# Editing a minibinder against Treponema RecO

The target is the DNA repair protein RecO from Treponema.

Target sequence: MGQNSIKQGIVLSVKPLGENNASVCFFTQESGILYATMYGGPKSRLKSLASPWNAGTVYLSESSQYKNYKLSDFDVKRYHLSFRENLIKSWSAALAAEILIKTKCAGNSPSCWTVFNGFIDGLELCGTDGQCTLGLIRFLWRFLEILGVQPDISCCSQCGEPFFTGKNGGDTVSYKLGGAVYNVNENSFACSACGSGTSSLILNAESVRYLSAVSSLTPKESRLIPMSAESAGQLKQFLFYLIENACGSRLTCLETGMGIL

Starting binder sequence: MSAEEEARFAEFDEFLKNSDEGKAFLKLVKKYGDDDDKIVKEYIKYGKENFYEIFGYVRESVLKKQMRKLLKFYRKYIKYKKQ

Co-folded model of the target and the binder:
């Protein structure tokens, strides 16, 4: 006896399944990541609807005995059409999806649902490659928090001095001129005075300010914060290192790269 | 040359030496020389064979534009390496 269900979901991938069918990977609000079989050939209406990064209402039928989903219908509410026209957007989204899958939504599907959808919607709004890179940086930083392994960027772990003196965590001048020194063994940040002599990874003051602001601001507010290309590049590589460590395995979207990210 | 460009070249050097994708790229450059359009076309074919979910989704004209940018960066990298 089968059951019908309705979920809110976003397509993460579509893989051919024989000649006429496909396996569709959804991230759903209600059930996390699930796979559904989409039947029908290339002229099927569902094929045009169940395309990567389309989000909306997912209609499923399920065998209660075997837990196999069939995609019955998909009512797309958000299309994210610019992803077909921008390889950096598509690759960034694919990386985020790979992270979700490998971490099993960080054991916290509701928080991941909010952050992932905000990231995908934000990517659609990006007009430049730099904006896309910053969007990815914000996603990775927020995802590390959901995983429970985001290092504390508010204060030096050794002396306790805050990295910023501003109110409400906004636009303030950092008083720590050397930025922050990352301690791999403790997964912590120290100021340059406390961290001198043992570090291999340093974030400049602009990067520290950015991460602090991302932690305290809404996604909409965060998109308005500028950052130099140099700092964005450094911060991106640092976050790739952290997220790959947290995943416990190499990430295909980072390993191959093809010079995209 | 800026510190950012040097870091970008170092990352690219690692890609070319230590990945299947970088080695495939170099083989195409060796095979087709200055025929940038052919190198781009064949490298996109490689991407479709190995990363279909991305390369099968993104429009062909966009893939060509991005791969042409990559090839131009490679040619700048080669001039840097030759010094």
């Amino acid at each position: 006896m089968g059951q019908n269900s309705i979920k809110q979901g976003i397509v993460l991938s579509v893989k051919p399944l024989g000649e006429n069918n496909a396996s569709v990977c959804f991230f759903t609000q209600e059930s996390g990541i699930l796979y559904a079989t989409m039947y029908g050939g290339p002229k099927s209406r569902l094929k045009s609807l169940a395309s990567p990064w389309n989000a909306g209402t997912v209609y499923l039928s399920e065998s209660s005995q075997y837990k196999n989903y069939k995609l019955s219908d998909f009512d797309v509410k958000r299309y994210h059409l610019s992803f077909r026209e921008n390889l950096i957007k598509s690759w960034s989204a694919a990386l985020a999806a790979e992270i979700l899958i490998k971490t099993k939504c960080a054991g916290n599907s509701p928080s991941c649902w909010t952050v992932f959808n905000g990231f995908i919607d934000g990517l659609e709004l990006c007009g430049t490659d730099g904006q896309c890179t910053l969007g990815l940086i914000r996603f990775l930083w927020r995802f590390l928090e959901i995983l429970g392994v985001q290092p504390d960027i508010s204060c030096c772990s050794q002396c306790g001095e805050p990295f910023f003196t501003g109110k409400n965590g906004g636009d303030t001048v950092s008083y720590k001129l050397g930025g922050a020194v990352y301690n791999v063994n403790e997964n912590s940040f120290a100021c340059s005075a406390c961290g001198s002599g043992t570090s291999s990874l340093i974030l400049n003051a602009e990067s520290v300010r950015y991460l602090s602001a991302v932690s305290s601001l809404t996604p909409k507010e965060s998109r308005l914060i500028p950052m130099s290309a140099e700092s964005a590049g450094q911060l991106k590589q640092f976050l790739f290192y952290l997220i790959e460590n947290a995943c416990g395995s190499r990430l295909t979207c980072l390993e191959t790269g093809m010079g995209i990210l | 040359m800026s510190a950012e460009e040097e870091a970008r070249f170092a990352e690219f050097d690692e890609f070319l030496k230590n990945s299947d994708e970088g080695k495939a790229f170099l083989k195409l450059v060796k095979k087709y020389g200055d025929d940038d359009d052919k190198i781009v076309k064949e490298y996109i074919k490689y991407g479709k064979e190995n990363f279909y979910e991305i390369f099968g989704y993104v429009r062909e004209s966009v893939l060509k534009k991005q791969m042409r940018k990559l090839l131009k960066f490679y040619r700048k990298y080669i001039k840097y390496k030759k010094q």

All structures and outcomes described here are computed predictions, and none has been measured.

## Phe51→Ile + Gln66→Met

In the starting binder, which serves as the first parent, loop residue Phe51 rests against the target's Thr256 and Met258. Gln66, in helix 5, touches target Leu87. Replacing them with isoleucine and methionine is predicted to diminish binding greatly.

The variant cannot be placed reliably on RecO, so there are no new contacts to interpret. A branched isoleucine may be a poor substitute for a flat ring, but either edit could be responsible. Neither is kept.

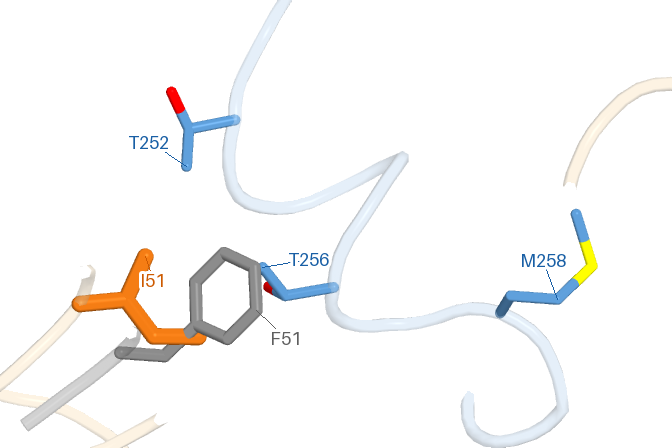
Phe51→Ile near target Thr252, Thr256 and Met258, with the old side chain in gray, the new one in orange and target residues in blue. Only one of the repeated predictions is pictured each time, with dashes for its possible hydrogen bonds; only those that persist from model to model count as bonds in the text.

## Glu53→Ala

Glu53, in binder helix 4, lies against target Lys15 and forms a salt bridge with it. With alanine in its place, predicted affinity increases sharply.

Ala53 only grazes target Leu12, Pro52 and Trp53, but the binder shifts. Its Phe12 and Phe15 reach target Gly257, and its Phe51 reaches target Ala94, while its Glu11 loses a hydrogen bond to target Gln237. The small side chain probably permits a better overall fit, worth more than the salt bridge. This variant becomes the parent.

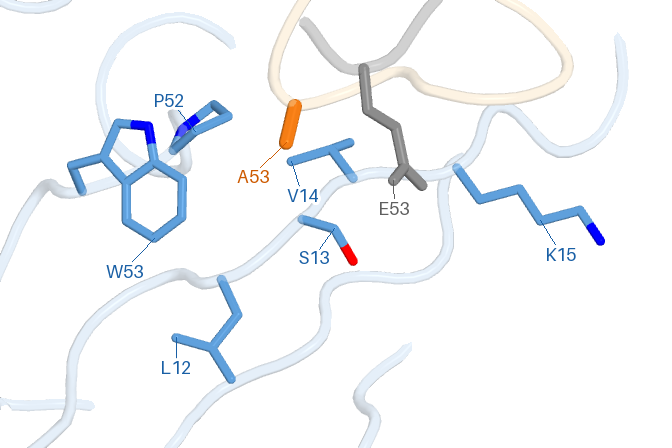
Glu53→Ala with target Leu12, Lys15, Pro52 and Trp53.

## Phe51→Tyr

Binder Phe51 now sits against target Trp91, Ala94 and Cys253. Tyrosine adds a hydroxyl to its ring, an edit predicted to be strongly deleterious.

Tyr51 keeps target Trp91 but exchanges the other partners for Thr252, and binder Phe12 and Phe15 leave target Gly257. In this pose, the largely nonpolar surroundings may accommodate a hydroxyl poorly. The parent keeps phenylalanine.

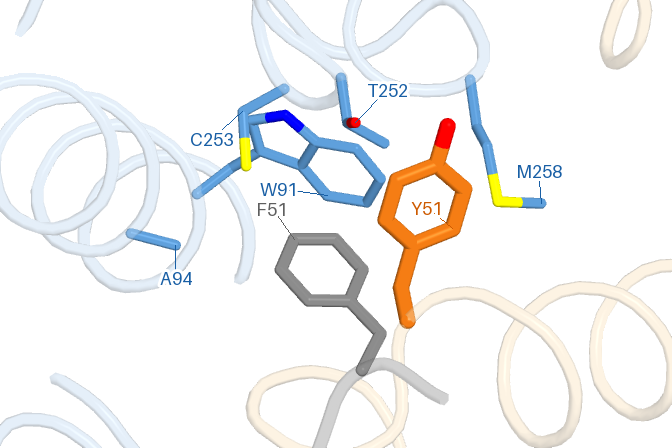
Phe51→Tyr among target Trp91, Ala94, Thr252 and Cys253.

## Ser19→Thr + Ala53→Glu

Ser19, in a binder loop, touches target Glu255, while Ala53 skims target Leu12, Pro52 and Trp53. When threonine is introduced and glutamate restored, the modelled interface deteriorates markedly.

Thr19 hardly reaches Glu255. Glu53 recovers its salt bridge to target Lys15, the binder moves, and the contacts that came with alanine at target Gly257 and Ala94 are lost. This reversal suggests that glutamate favors the poorer pose, although its effect is not isolated from that of threonine. Both edits are discarded.

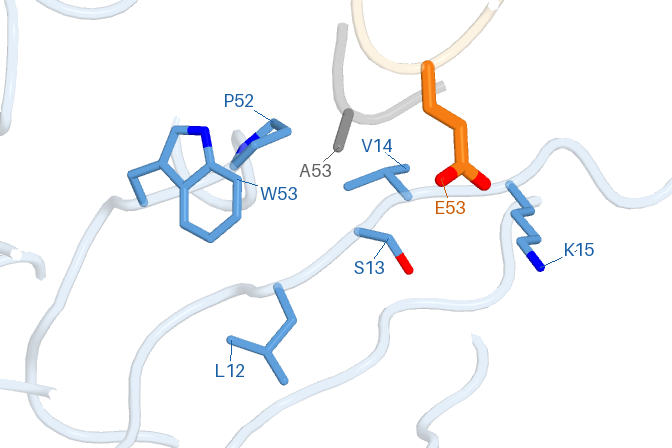
Ala53→Glu with target Leu12, Lys15, Pro52 and Trp53.

## Ser19→Thr + Glu21→Pro

Threonine again replaces Ser19 beside target Glu255. Proline replaces Glu21, a helix 2 residue that only brushes target Thr252 and Glu255. Predicted affinity decreases steeply.

Thr19 and Pro21 make only faint contact, with target Glu255 and Thr256 respectively. The binder shifts, drawing its Phe12 and Phe15 away from target Gly257. Both new residues restrict the backbone, so together they may disturb this parent's seating. The parent is unchanged.

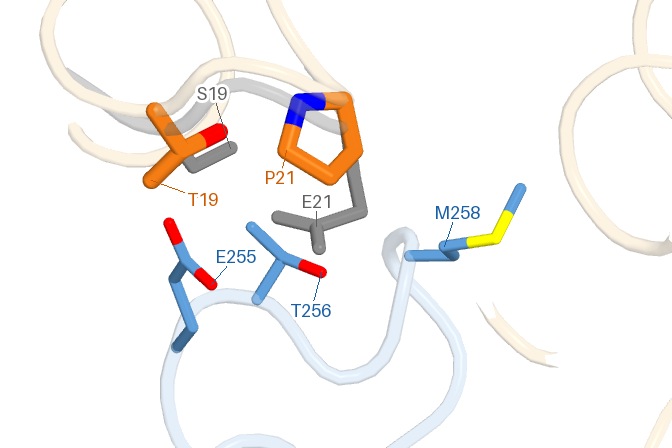
Ser19→Thr + Glu21→Pro near target Glu255, Thr256 and Met258, with the old binder overlaid on the new pose.

## Glu21→Pro + Gln66→Arg

Here proline at the loosely engaged position 21 is paired with arginine at 66. Binder Gln66 touches target Leu87 and Ile260 and hydrogen-bonds to the backbone of target Met258. The pair is predicted to boost binding.

Pro21 settles against target Glu255 and Thr256, and Arg66 lies along target Leu87, Gly259 and Ile260. Binder Glu11 and Phe12 gain contact with Met258, while binder Phe51 leaves target Trp91 and meets Thr252. Proline often suits the start of a helix, and arginine's long stem can cover nonpolar surface; either might explain the gain. Both pass into the new parent.

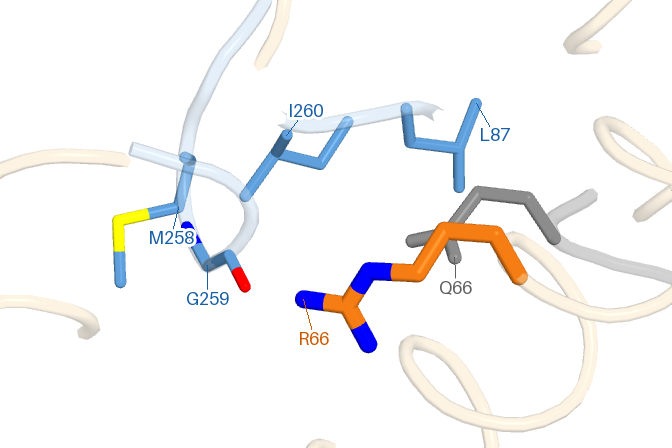
Gln66→Arg beside target Leu87, Met258, Gly259 and Ile260.

## Glu11→Trp + Arg59→Lys

Glu11, in binder helix 1, touches target Met258. Loop residue Arg59 makes a backbone hydrogen bond with target Arg84 and a salt bridge with target Glu85. Substituting tryptophan and lysine is predicted to be highly deleterious.

Trp11 still touches Met258, and Lys59 preserves arginine's interactions. The losses lie elsewhere: binder Phe15, Pro21 and Phe55 part from target Met258, Glu255 and Thr256, respectively. The bulky indole may displace its neighbors, though a cost from lysine cannot be excluded. Neither edit is retained.

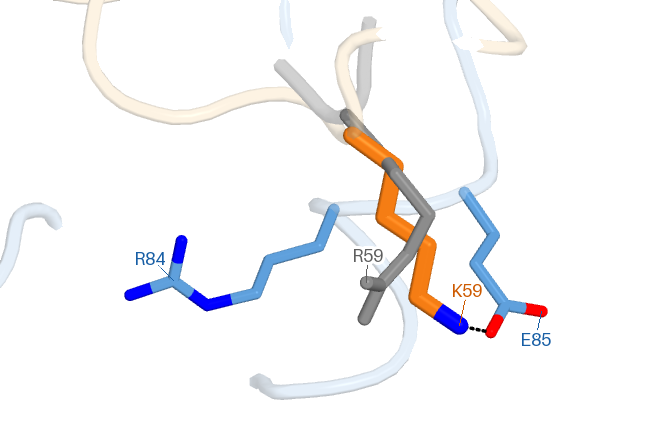
Arg59→Lys with target Arg84 and Glu85.

## Phe51→Arg + Phe55→Ile

Binder Phe51 covers target Thr252 and Thr256, and Phe55, in helix 4, spans target Trp91 and Thr256. Exchanging these rings for arginine and isoleucine causes a large decrease in predicted affinity.

No dependable bound arrangement emerges. Removing both rings plausibly strips away central packing, but the share of each is unknown. The parent stands.

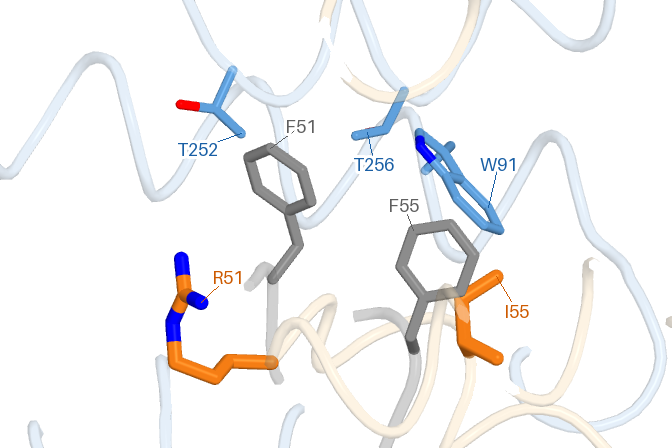
Phe51→Arg + Phe55→Ile near target Trp91, Thr252 and Thr256.

## Glu11→Lys

This edit reverses the charge of binder Glu11, which rests on target Met258. It is predicted to diminish binding.

Lys11 makes only glancing contact with target Gln237 and Met258, and binder Pro21, Ile54 and Phe55 lose their respective contacts with target Glu255, Ser90 and Thr256. Lysine seems to seat helix 1 less well, with effects that spread across the interface. Glutamate stays.

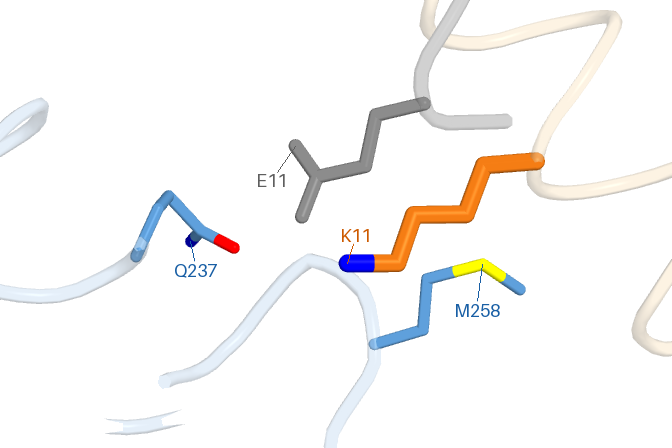
Glu11→Lys beside target Gln237 and Met258.

## Phe15→Glu + Phe55→Ala

Phe15, in binder helix 1, lies on target Met258, while Phe55 contacts target Trp91 and Thr256. With glutamate and alanine at these positions, the modelled interface deteriorates severely.

Glu15 still touches Met258 and adds a hydrogen bond to its backbone, but Ala55 has no lasting contact with RecO. The new bond apparently cannot make up for the lost aromatic surface, although the edits cannot be weighed separately. Both are dropped.

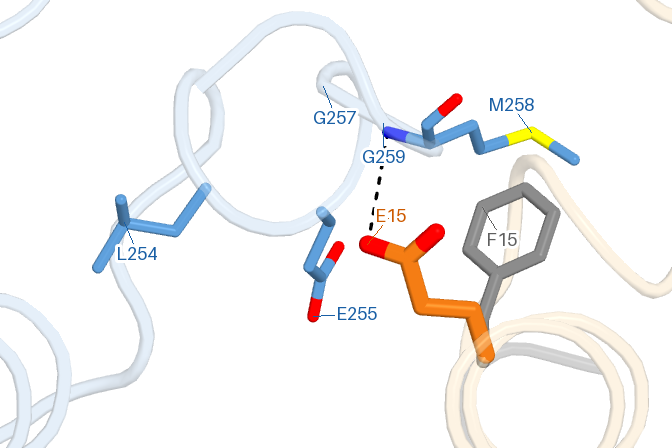
Phe15→Glu alongside target Glu255, Gly257, Met258 and Gly259.

## Ser19→Thr + Phe51→Tyr

In the current parent, Ser19 touches target Glu255, and Phe51 lies on target Thr252 and Thr256. Introducing threonine and tyrosine together is predicted to be beneficial.

Both new residues keep those partners. Elsewhere, binder Glu11 hydrogen-bonds to target Gln237, binder Glu14 forms a salt bridge with target Arg250, and binder Val58 meets target Leu87.

Each edit appeared earlier in variants that fared much worse, so context probably matters. Position 51 now faces threonines, which may tolerate a hydroxyl better than its former nonpolar neighbors did. Neither edit can take sole credit, and both enter the new parent.

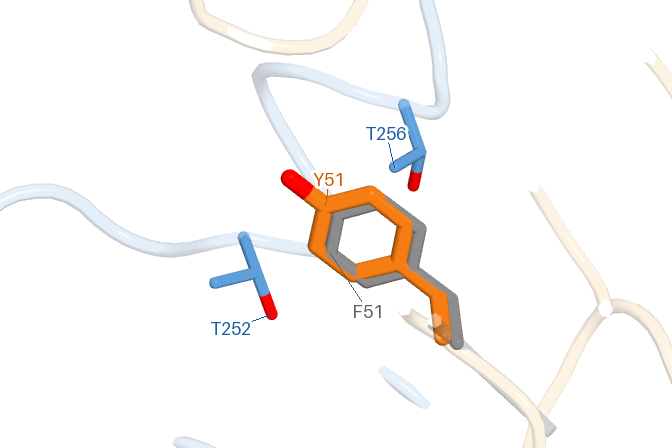
Phe51→Tyr with target Thr252 and Thr256.

## Glu11→Trp

Binder Glu11 now combines its hydrogen bond to target Gln237 with packing on target Met258. Tryptophan, introduced alone, is predicted to diminish binding substantially.

Trp11 retains Met258 but not the hydrogen bond, and binder Val58 loses target Trp91. Tryptophan also appeared in a poor variant of a parent lacking that bond, so its bulk is probably part of the problem. The edit is not carried forward.

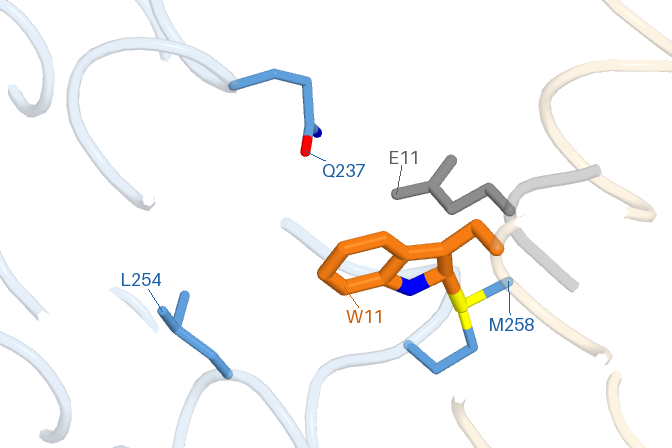
Glu11→Trp near target Gln237, Leu254 and Met258.

## Tyr52→Ile

Tyr52, in binder helix 4, leans on target Pro16. On changing it to isoleucine, predicted affinity decreases greatly.

Ile52 finds no stable partner, and binder Glu14, Phe55 and Tyr57 lose contact with target Arg250, Thr256 and Ser90, respectively. Aromatic rings pack well against proline, and this pairing may brace the wider interface in a way the shorter isoleucine cannot. Tyrosine remains.

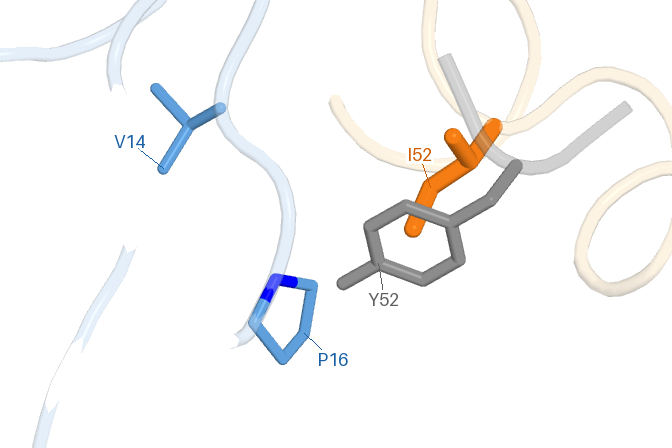
Tyr52→Ile beside target Val14 and Pro16.

## Tyr51→Arg + Phe55→Leu

Binder Tyr51 contacts target Thr252 and Thr256, while Phe55 bridges target Trp91 and Thr256. Their replacement by arginine and leucine is predicted to be very deleterious.

Arg51 makes no persistent contact, and Leu55 merely brushes target Ile260. The binder shifts, and its Glu11 and Phe12 come away from target Met258. As with the earlier edits of this pair, ring shape appears to matter, though the two positions are again changed together. The parent keeps both rings.

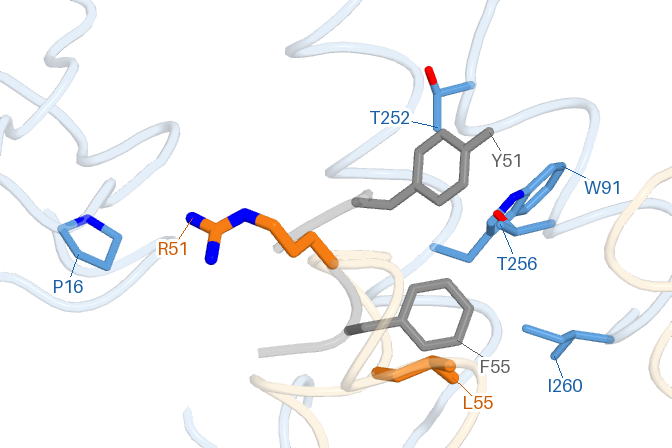
Tyr51→Arg + Phe55→Leu with target Trp91, Thr252, Thr256 and Ile260.

## Asp20→Thr + Arg66→Lys

Asp20, in binder helix 2, has no consistent partner on RecO. Arg66 lies against target Leu87 and Ile260 and hydrogen-bonds to the backbone of target Gly259. The modelled interface deteriorates sharply when they become threonine and lysine.

Thr20 scarcely reaches target Glu255, and Lys66 holds only Leu87. Binder Tyr52 and Phe55 also lose target Pro16 and Trp91, respectively. Lysine may lack the reach and hydrogen-bonding geometry of arginine, although the edit at 20 could also alter helix 2. Neither is adopted.

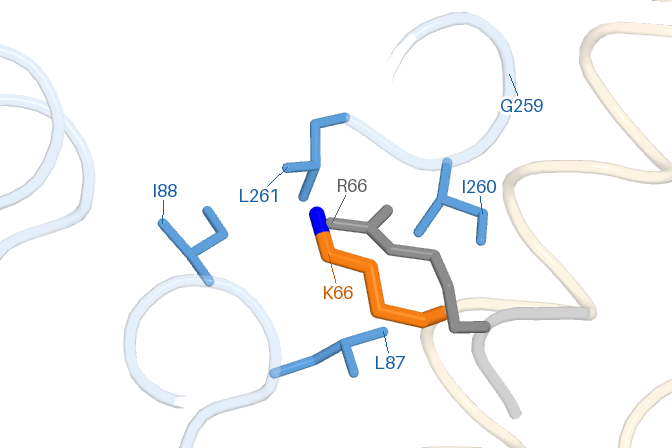
Arg66→Lys near target Leu87, Gly259 and Ile260.

## Ser19→Thr + Glu21→Pro + Phe51→Tyr + Glu53→Ala + Gln66→Arg

The best design carries these five edits. Its predicted binding is far better than that of the starting binder, and its interface is modelled with confidence.

Final binder sequence: MSAEEEARFAEFDEFLKNTDPGKAFLKLVKKYGDDDDKIVKEYIKYGKENYYAIFGYVRESVLKKRMRKLLKFYRKYIKYKKQ

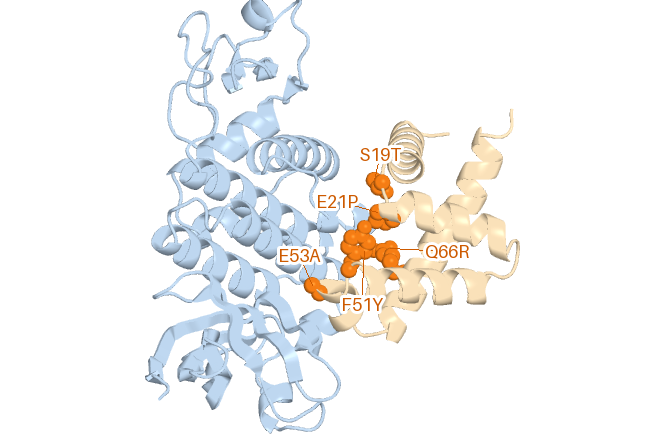
The final complex, with RecO in pale blue, the binder in pale orange and side chains that differ from the start as orange spheres.

## What RecO wants from a binder

The predictions favor a hydrophobic center, with binder Ile54, Phe55, Val58 and Leu63 gathered around target Trp91. Aromatic binder residues flank it: Tyr51 on target Thr252 and Thr256, Tyr52 on target Pro16, and Phe12 and Phe15 on target Met258. Binder Tyr57, never edited, lies against target Pro52, Trp53 and Phe83.

Around this packing, they favor glutamate at binder positions 11 and 14, facing target Gln237 and Arg250, and arginine at 59 and 66, facing target Glu85 and the Gly259 backbone. A small alanine suits position 53. Thr19 and Pro21 fit against target Glu255 in the final combination.

The predictions disfavor glutamate at binder position 53 despite its salt bridge, tryptophan or lysine at 11, and isoleucine at 52. Paired edits also caution against removing the rings at 15, 51 and 55 or exchanging Arg59 or Arg66 for lysine. Whether position 51 is better served by phenylalanine or tyrosine appears to depend on the pose and the accompanying edits.